Researcher: What are we starting from, and how does it sit?

Modeller: A nanobody against the bacterial DNA-binding transcriptional regulator IlvY. Every structure and binding outcome here is a computed prediction, with nothing measured.

Researcher: I have the target sequence as: MDLRDLKTFLHLAESRHFGRSARAMHVSPSTLSRQIQRLEEDLGQPLFVRDNRTVTLTEAGEELRVFAQQTLLQYQQLRHTIDQQGRRSLVNYISSAR

The starting nanobody is: QVQLVETGGGSVQAGDSLTLSCAASERFYLGFKLGWYRQVPGKEREPVAALNNLVDLTNYADSVEGRFTISRDNAKNTMYLRMSSLKPEDTAVYYCAAIRLSLRPLSYAYWGQGTQVTVSS

Predicted structure:
């Protein structure tokens, strides 16, 4: 289970639409379904209620949604911090070249 | 404390376009889910458009899908709602909202003051 798996899961949980999420992830709907099924097998719990009409989270699915949101947010915050350090380094370089 | 300020409201005719802006006191991409809501007097505030930047997902109410576009400009710390093919039914006070993402599924919402959009037939 990696950040890509979490993003894929979170997109589906938020969109409630396999086709839209599959297009966003550049895969077929059947490939997306297999990715979710593998994640469910890895965690030992279904993440979505099996219903042909809706895409609805189980209790385990809701727990993973919270975890995925927290993890991806922390990753974005890390990316932002690293980018700020890069900008500061560039500014120091430019200043010293004068 | 996040402060949100809407601009761009006004009176237009059916078929016209209008773009709303929402400037924020904090940077949006550092943990906000963003949205636009609207309210007709005597009715409850209803969702119009939402942007979840963590997964690059936009959602729209059925009544506006294909006509409205939510977007943002990180450099200006501003969110937009581009409204095209406006109808008299789109007449409402429009509010921007920002929901601070947290460790919990429920987030706090911050609201702007609202901006009036009036569409004449």
């Amino acid at each position: 289970m990696d950040l890509r798996d979490l993003k894929t899961f979170l997109h589906l949980a938020e969109s409630r639409h396999f086709g839209r999420s599959a297009r966003a992830m550049h895969v077929s709907p059947s490939t997306l379904s297999r990715q979710i099924q593998r994640l469910e097998e890895d965690l030992g719990q279904p993440l979505f209620v099996r219903d042909n009409r809706t895409v609805t989270l189980t209790e385990a699915g809701e727990e993973l949604r919270v975890f995925a949101q927290q993890t991806l947010l922390q990753y974005q915050q890390l990316r932002h911090t690293i980018d700020q350090q890069g900008r500061r380094s560039l500014v120091n370089y430019i200043s010293s070249a004068r | 404390q996040v402060q949100l300020v809407e601009t761009g409201g006004g009176s237009v005719q059916a078929g016209d376009s209008l773009t709303l802006s929402c400037a924020a006191s904090e940077r949006f991409y550092l943990g906000f889910k963003l949205g636009w809501y609207r309210q007709v007097p005597g009715k409850e505030r209803e969702p119009v458009a939402a942007l979840n930047n963590l997964v690059d997902l936009t959602n729209y109410a059925d009544s506006v899908e294909g006509r409205f576009t939510i977007s943002r400009d990180n450099a200006k710390n501003t969110m937009y709602l581009r409204m095209s093919s406006l109808k008299p039914e789109d007449t409402a006070v429009y509010y921007c909202a920002a929901i601070r993402l947290s460790l919990r599924p429920l987030s706090y919402a911050y609201w702007g003051q609202g901006t009036q959009v009036t569409v004449s037939s």

Modeller: Numbering runs sequentially along each chain, without an antibody scheme. The nanobody lies against target helices. In its CDR2 loop, Leu54 contacts the target's Gln69, Leu72, Leu73 and Gln76, Val55 meets Leu10 and His11, and Leu57 covers His11, Glu14 and Ser15. Binder Asp56 forms a salt bridge with target Lys7, and Asn59 hydrogen-bonds to Arg20. From CDR1, Lys33 pairs with the target's Glu14 and Leu30 rests on His80. From CDR3, Leu101 and Leu103 lean on the target's Gln69 and Gln70, respectively.

Researcher: What happens to binding when the nanobody carries S102G?

Modeller: Predicted binding improves, making this mutant the running best. In CDR3, Ser102 only grazes the target's Gln69, whereas Gly102 hydrogen-bonds through its backbone to Gln69 and Gln70. Binder Arg104 gains a salt bridge with target Glu63, though Leu103 leaves Gln70. Glycine's flexibility may let the backbone settle against the helix.

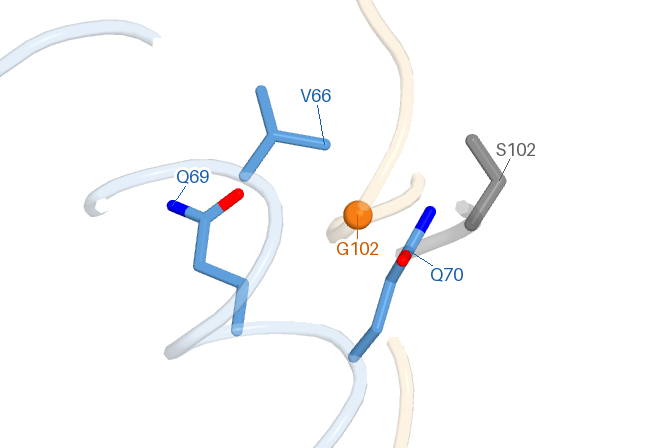
S102G beside target Val66, Gln69 and Gln70, with the old side chain gray, the new one orange and target residues blue. Throughout, dashed lines are the polar contacts of just the one model drawn; a bond that most other predictions lack is treated as absent in the text.

Researcher: Should I expect D56L to boost binding?

Modeller: No, expect a decline, so Asp56 stays. In the running best it only brushes the target's Lys7, and leucine finds no stable contact. Even a loosely placed negative charge may be useful near that lysine.

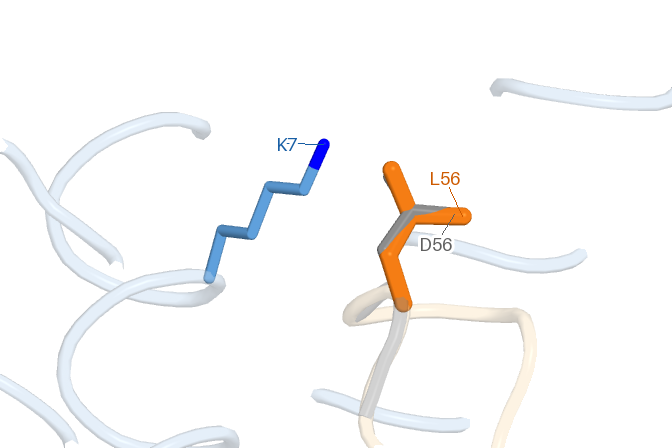
D56L with target Lys7.

Researcher: Will L30H, L54N, G102N and R104I together let the binder engage more strongly?

Modeller: No, far less strongly in the prediction, and we keep none. The mutant has no reliable placement on the target. It alters the peripheral Leu30, makes Leu54 polar beside the target's Leu10, Leu72 and Leu73, replaces the hydrogen-bonding glycine and removes Arg104's charge opposite target Glu63. The blame cannot be divided among them.

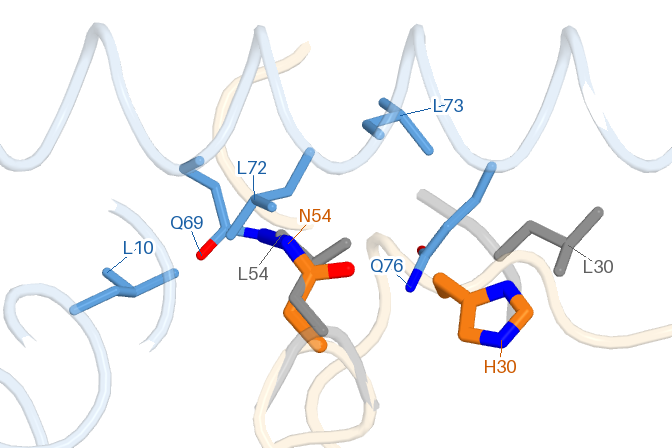
L54N and L30H with target Leu10, Gln69, Leu72, Leu73 and Gln76.

Researcher: Label the mutant with L101K and R104S as gain, loss or neutral for binding.

Modeller: A large predicted loss, with no dependable docking, so both are dropped. Lysine puts a charge where Leu101 rests on the target's Gln69. Serine cannot reproduce Arg104's salt bridge to target Glu63 and is probably too short to reach Val66. Either could hurt.

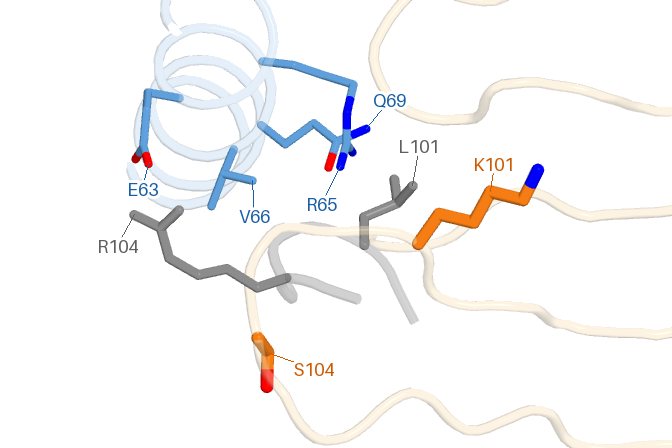
R104S and L101K laid onto the earlier design's pose, with target Glu63, Arg65, Val66 and Gln69.

Researcher: What happens with D56G and L101M?

Modeller: Binding probably deteriorates sharply, and neither is kept. The model cannot place this mutant with confidence. Glycine removes the acid near target Lys7 and may loosen CDR2, while methionine puts a more flexible chain where Leu101 meets target Gln69. Their effects are not separable.

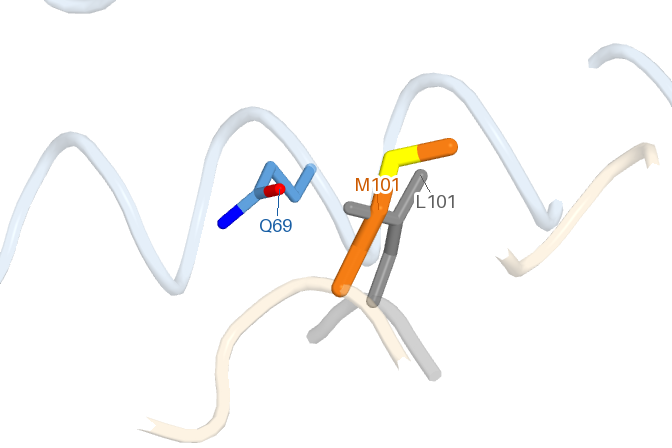
L101M with target Gln69.

Researcher: Should I expect a boost from L54R with L57R?

Modeller: No, expect a steep decline, leaving the running best unchanged. No convincing complex emerges. Binder Leu54 sits among target leucines, and Leu57 covers the target's His11, Glu14 and Ser15. Arginine could in principle pair with Glu14, but burying long, charged side chains here is probably costly.

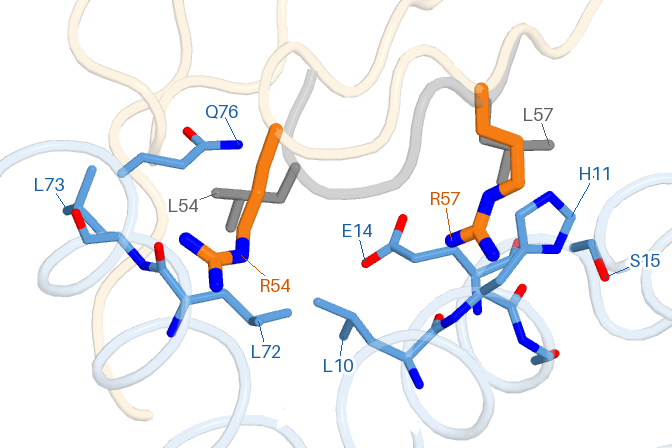
L54R and L57R laid onto the earlier design's pose, with target Leu10, His11, Glu14, Ser15, Leu72 and Leu73.

Researcher: Will N53I, L54V, D56E and R104H make it engage more strongly?

Modeller: No, about as strongly, as modelled, so we do not adopt them. Binder position 53 still just skims target Gln76. Val54 keeps leucine's packing and adds a backbone hydrogen bond to Gln76. Glu56 and His104 find no lasting partners, Gly102 loses its hydrogen bonds, and Lys33 approaches the like-charged target Arg65. However, binder Asn52 now hydrogen-bonds to target Gln69 and Leu103 packs against Val66, so gains and losses may cancel.

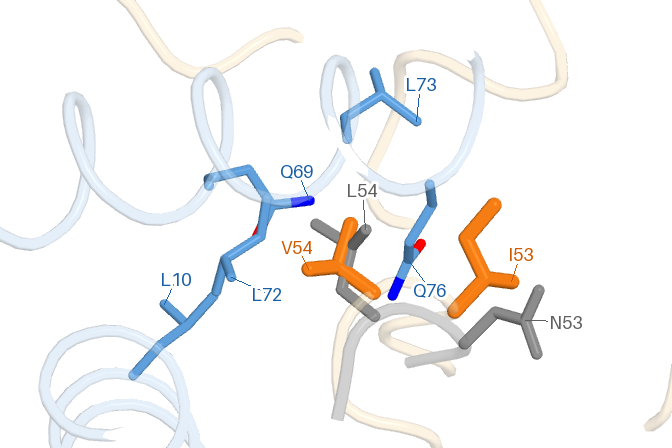
L54V and N53I with target Leu10, Gln69, Leu72, Leu73 and Gln76.

Researcher: Gain, loss or neutral for L54S, V55H, L57F and G102T together?

Modeller: A heavy predicted loss, and all are discarded. The binding position becomes uncertain. Serine and histidine make the CDR2 surface facing target Leu10 more polar, phenylalanine adds bulk by His11, and threonine constrains the backbone that bonds to Gln69 and Gln70. No single mutation is shown to be responsible.

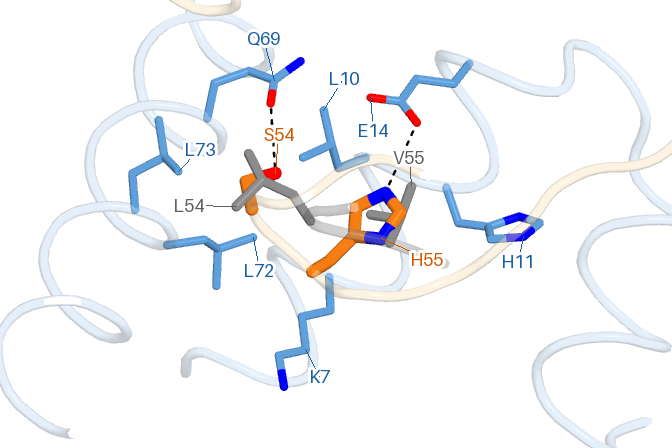
L54S and V55H with target Lys7, Leu10, His11, Glu14, Gln69, Leu72 and Leu73.

Researcher: What happens when the binder carries N52V and V55I?

Modeller: Predicted binding improves greatly, and this becomes the running best. In CDR2, Val52 packs against the target's Glu14, which asparagine hardly reaches. Ile55 keeps valine's contacts with target Leu10 and His11 and extends to Lys7. Binder Glu65 gains a salt bridge with target Arg20, while Thr58 loses its backbone bond there and Leu54 leaves target Leu10 and Gln69. Better nonpolar filling is a plausible reason, since even lysine and glutamate have hydrocarbon stems, but the credit belongs to the pair.

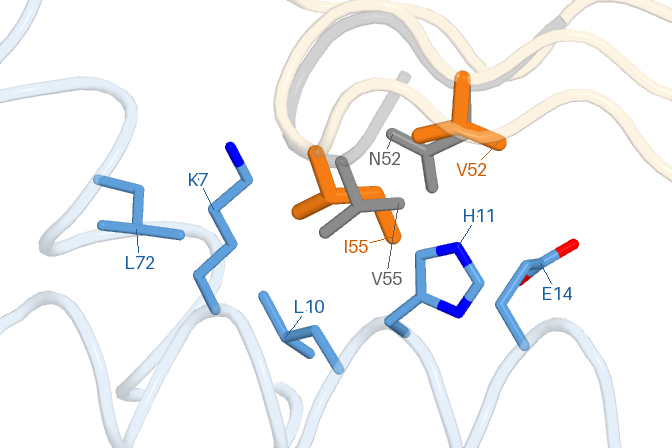
V55I and N52V with target Lys7, Leu10, His11, Glu14 and Leu72.

Researcher: Should I expect L30I with I55Y to boost binding?

Modeller: No, a decline is likely, so neither carries forward. Binder Leu30 packs against target Gln76, whereas isoleucine merely brushes Leu73. Tyr55 retains isoleucine's partners, reaches target Leu72 and hydrogen-bonds to Gln69, while binder Asn59 replaces Leu57 against target Ser15. The ring's extra contacts may come with a poorer fit, or the cost may lie at position 30.

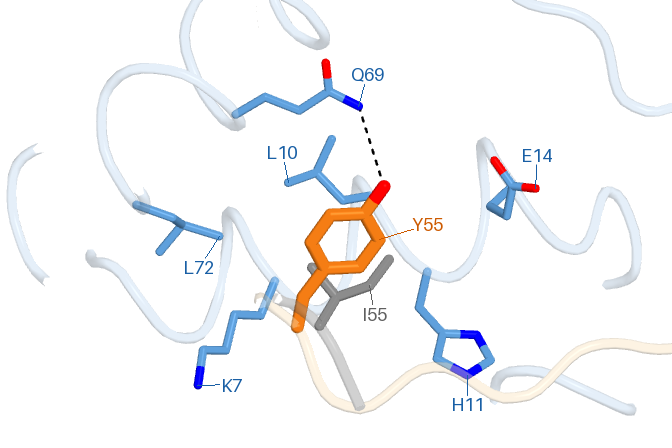
I55Y with target Lys7, Leu10, His11, Glu14, Gln69 and Leu72.

Researcher: Will V52S, L57F, G102N and R104N give stronger engagement?

Modeller: No, far weaker in the prediction, with no trustworthy pose, and none is retained. Serine removes Val52's nonpolar surface at target Glu14, the neighbouring position 57 grows, and the asparagines replace the flexible Gly102 and charged Arg104. With both loops altered, the cause stays open.

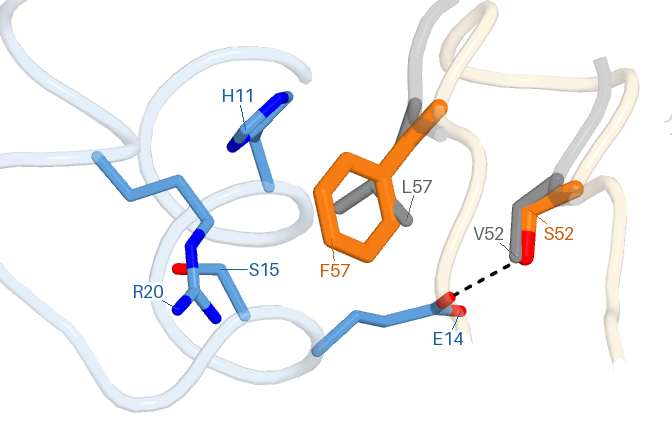
L57F and V52S with target His11, Glu14, Ser15 and Arg20.

Researcher: Label K33M as gain, loss or neutral.

Modeller: A large predicted loss, so Lys33 stays. This CDR1 lysine both packs against the target's Glu14 and forms a salt bridge with it. Methionine is similar in shape but uncharged, and the mutant no longer docks reliably. That suggests the charge matters, perhaps by compensating a glutamate partly covered by nonpolar binder residues.

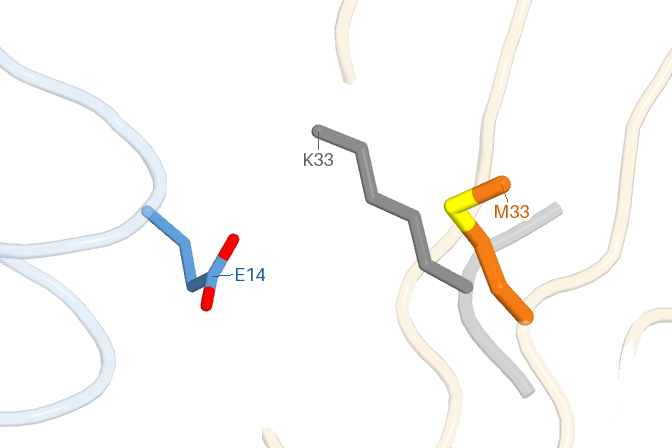
K33M with target Glu14.

Researcher: What happens to binding with L103V?

Modeller: It probably stays level, and the running best stands. Binder Leu103 makes only glancing contact with the target's Arg65 and Val66. Valine does likewise and also skims Gln69, so shortening the side chain seems to sacrifice little.

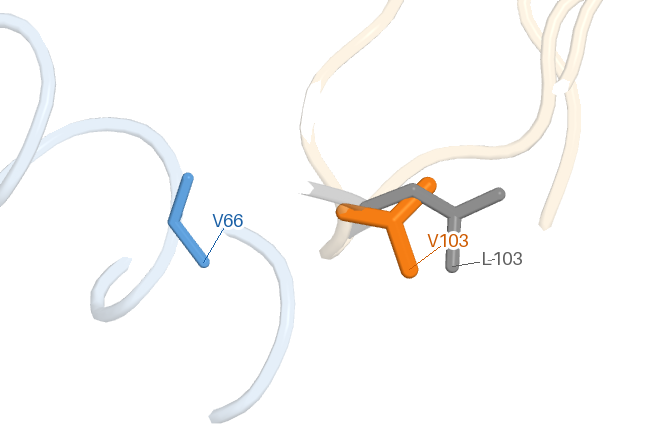
L103V with target Val66.

Researcher: Should I expect L57V to boost binding?

Modeller: No, expect a decline, so we pass over it. Valine still meets the target's His11 and Glu14 but loses Ser15, and binder Ile55 slips off His11. A new hydrogen bond from binder Asn59 to Glu14's backbone apparently cannot compensate. This spot seems to need a longer side chain.

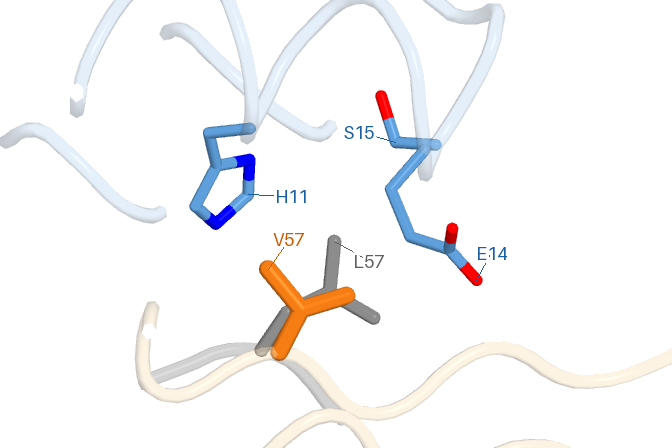
L57V with target His11, Glu14 and Ser15.

Researcher: Will G31R, N53E, L57F and L103V together let it engage more strongly?

Modeller: Yes, more strongly in the prediction, and all join the running best. Phe57 covers the target's His11, Glu14 and Ser15, as leucine does, with a broader face. Val103 gains a backbone hydrogen bond to target Arg65. Arg31, like glycine, scarcely reaches target Leu73, and position 53 remains without a steady partner. Binder Arg104 adds a salt bridge to target Glu59, while binder Glu65 loses its bridge to Arg20. No mutation can claim the gain alone, but phenylalanine is evidently acceptable here, despite appearing in earlier losing combinations.

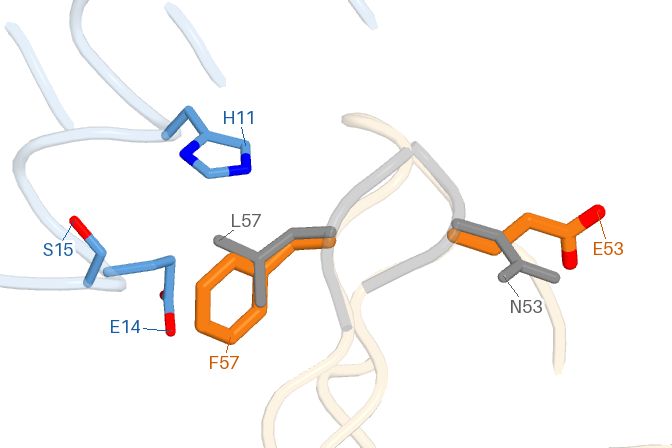
L57F and N53E with target His11, Glu14 and Ser15.

Researcher: Is P105A a gain, a loss or neutral?

Modeller: Neutral, as predicted, so Pro105 remains. Neither side chain makes steady contact with the target, and CDR3 apparently does not depend on proline's rigidity here.

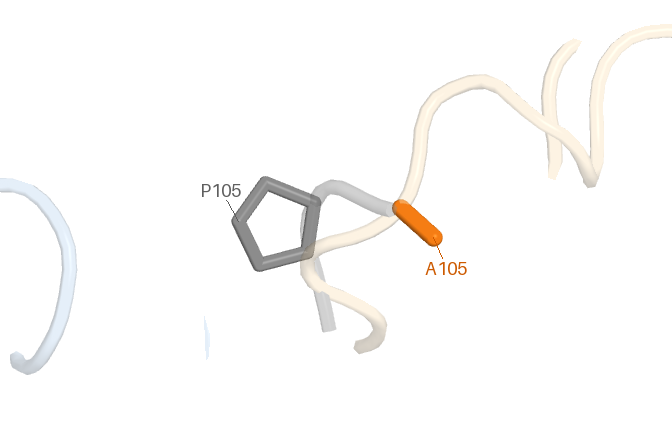
P105A, with the old binder laid onto the new pose and no target residue close enough to draw.

Researcher: What happens when the binder carries G102D?

Modeller: Binding probably deteriorates, and we keep glycine. Asp102 holds the backbone hydrogen bond to target Gln70 but loses the one to Gln69. Binder Leu101 gains a backbone bond to target Arg65, while Asp56 stops packing against Lys7. Together with the serine result, this suggests that a side chain here hinders the loop's fit.

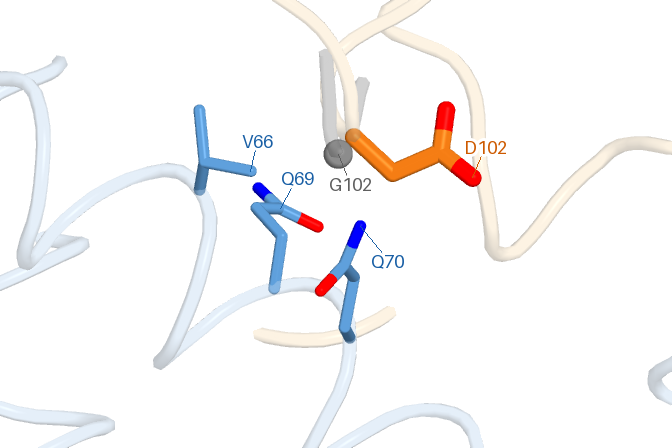
G102D with target Val66, Gln69 and Gln70.

Researcher: Should I expect a boost from I55F, D56S, F57M and R104V?

Modeller: No, expect a large decline, and none is kept. Phe55 adds target His11 to isoleucine's contacts, but Ser56 gives up the salt bridge to Lys7, Met57 misses Ser15, and Val104 loses arginine's bridges to Glu59 and Glu63 and its packing on Glu62. Binder Leu30, Val52 and Val103 also lose their contacts. Lost charge pairing in both loops plausibly contributes, though nothing isolates it.

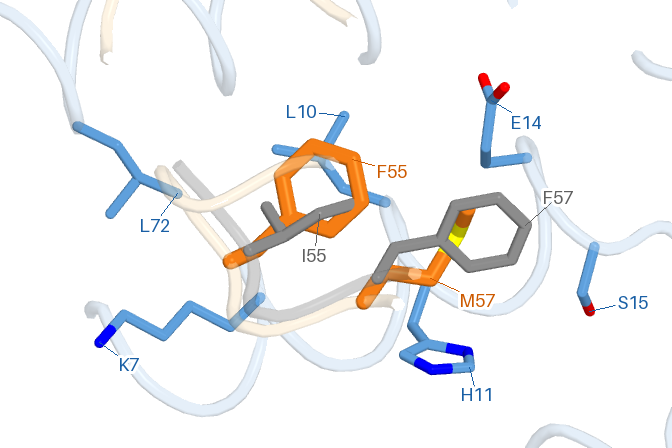
I55F and F57M with target Lys7, Leu10, His11, Glu14, Ser15 and Leu72.

Researcher: Which design comes out best overall?

Modeller: The one carrying G31R, N52V, N53E, V55I, L57F, S102G and L103V. It has a confidently modelled interface and is predicted to bind far better than the start.

Its sequence is: QVQLVETGGGSVQAGDSLTLSCAASERFYLRFKLGWYRQVPGKEREPVAALVELIDFTNYADSVEGRFTISRDNAKNTMYLRMSSLKPEDTAVYYCAAIRLGVRPLSYAYWGQGTQVTVSS

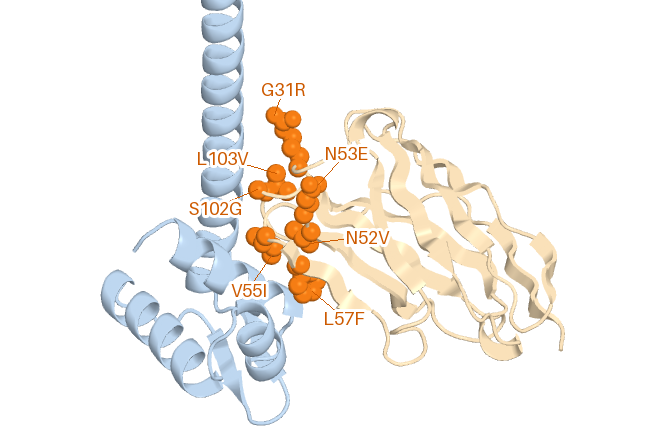
The whole final complex, with the target pale blue, the binder pale orange and side chains that differ from the start as orange spheres.

Researcher: What does this target want from a binder?

Modeller: The predictions favor a nonpolar CDR2 surface flanked by complementary charges. Binder Val52 packs against target Glu14, Leu54 against Leu72 and Leu73, and Ile55 against Lys7, Leu10 and Glu14. Position 57 suits leucine or phenylalanine, large enough to span the target's His11, Glu14 and Ser15. Binder Leu30 and Leu101 add packing on target Gln76 and Gln69, respectively.

Among the charges, the strongest case is for binder Lys33 opposite target Glu14, followed by Asp56 near Lys7. Binder Arg104 suits the acidic patch around target Glu59 and Glu63, although one combination tolerates histidine there. Glycine is favored at 102, where the backbone bonds to the target's glutamines, while 103 and 105 accept smaller side chains.

The predictions argue against neutralizing Lys33, making Asp56 hydrophobic, shrinking 57 to valine or replacing Gly102. Polar or charged residues at 54 and rings at 55 also look unfavorable, though that evidence comes only from combined mutations.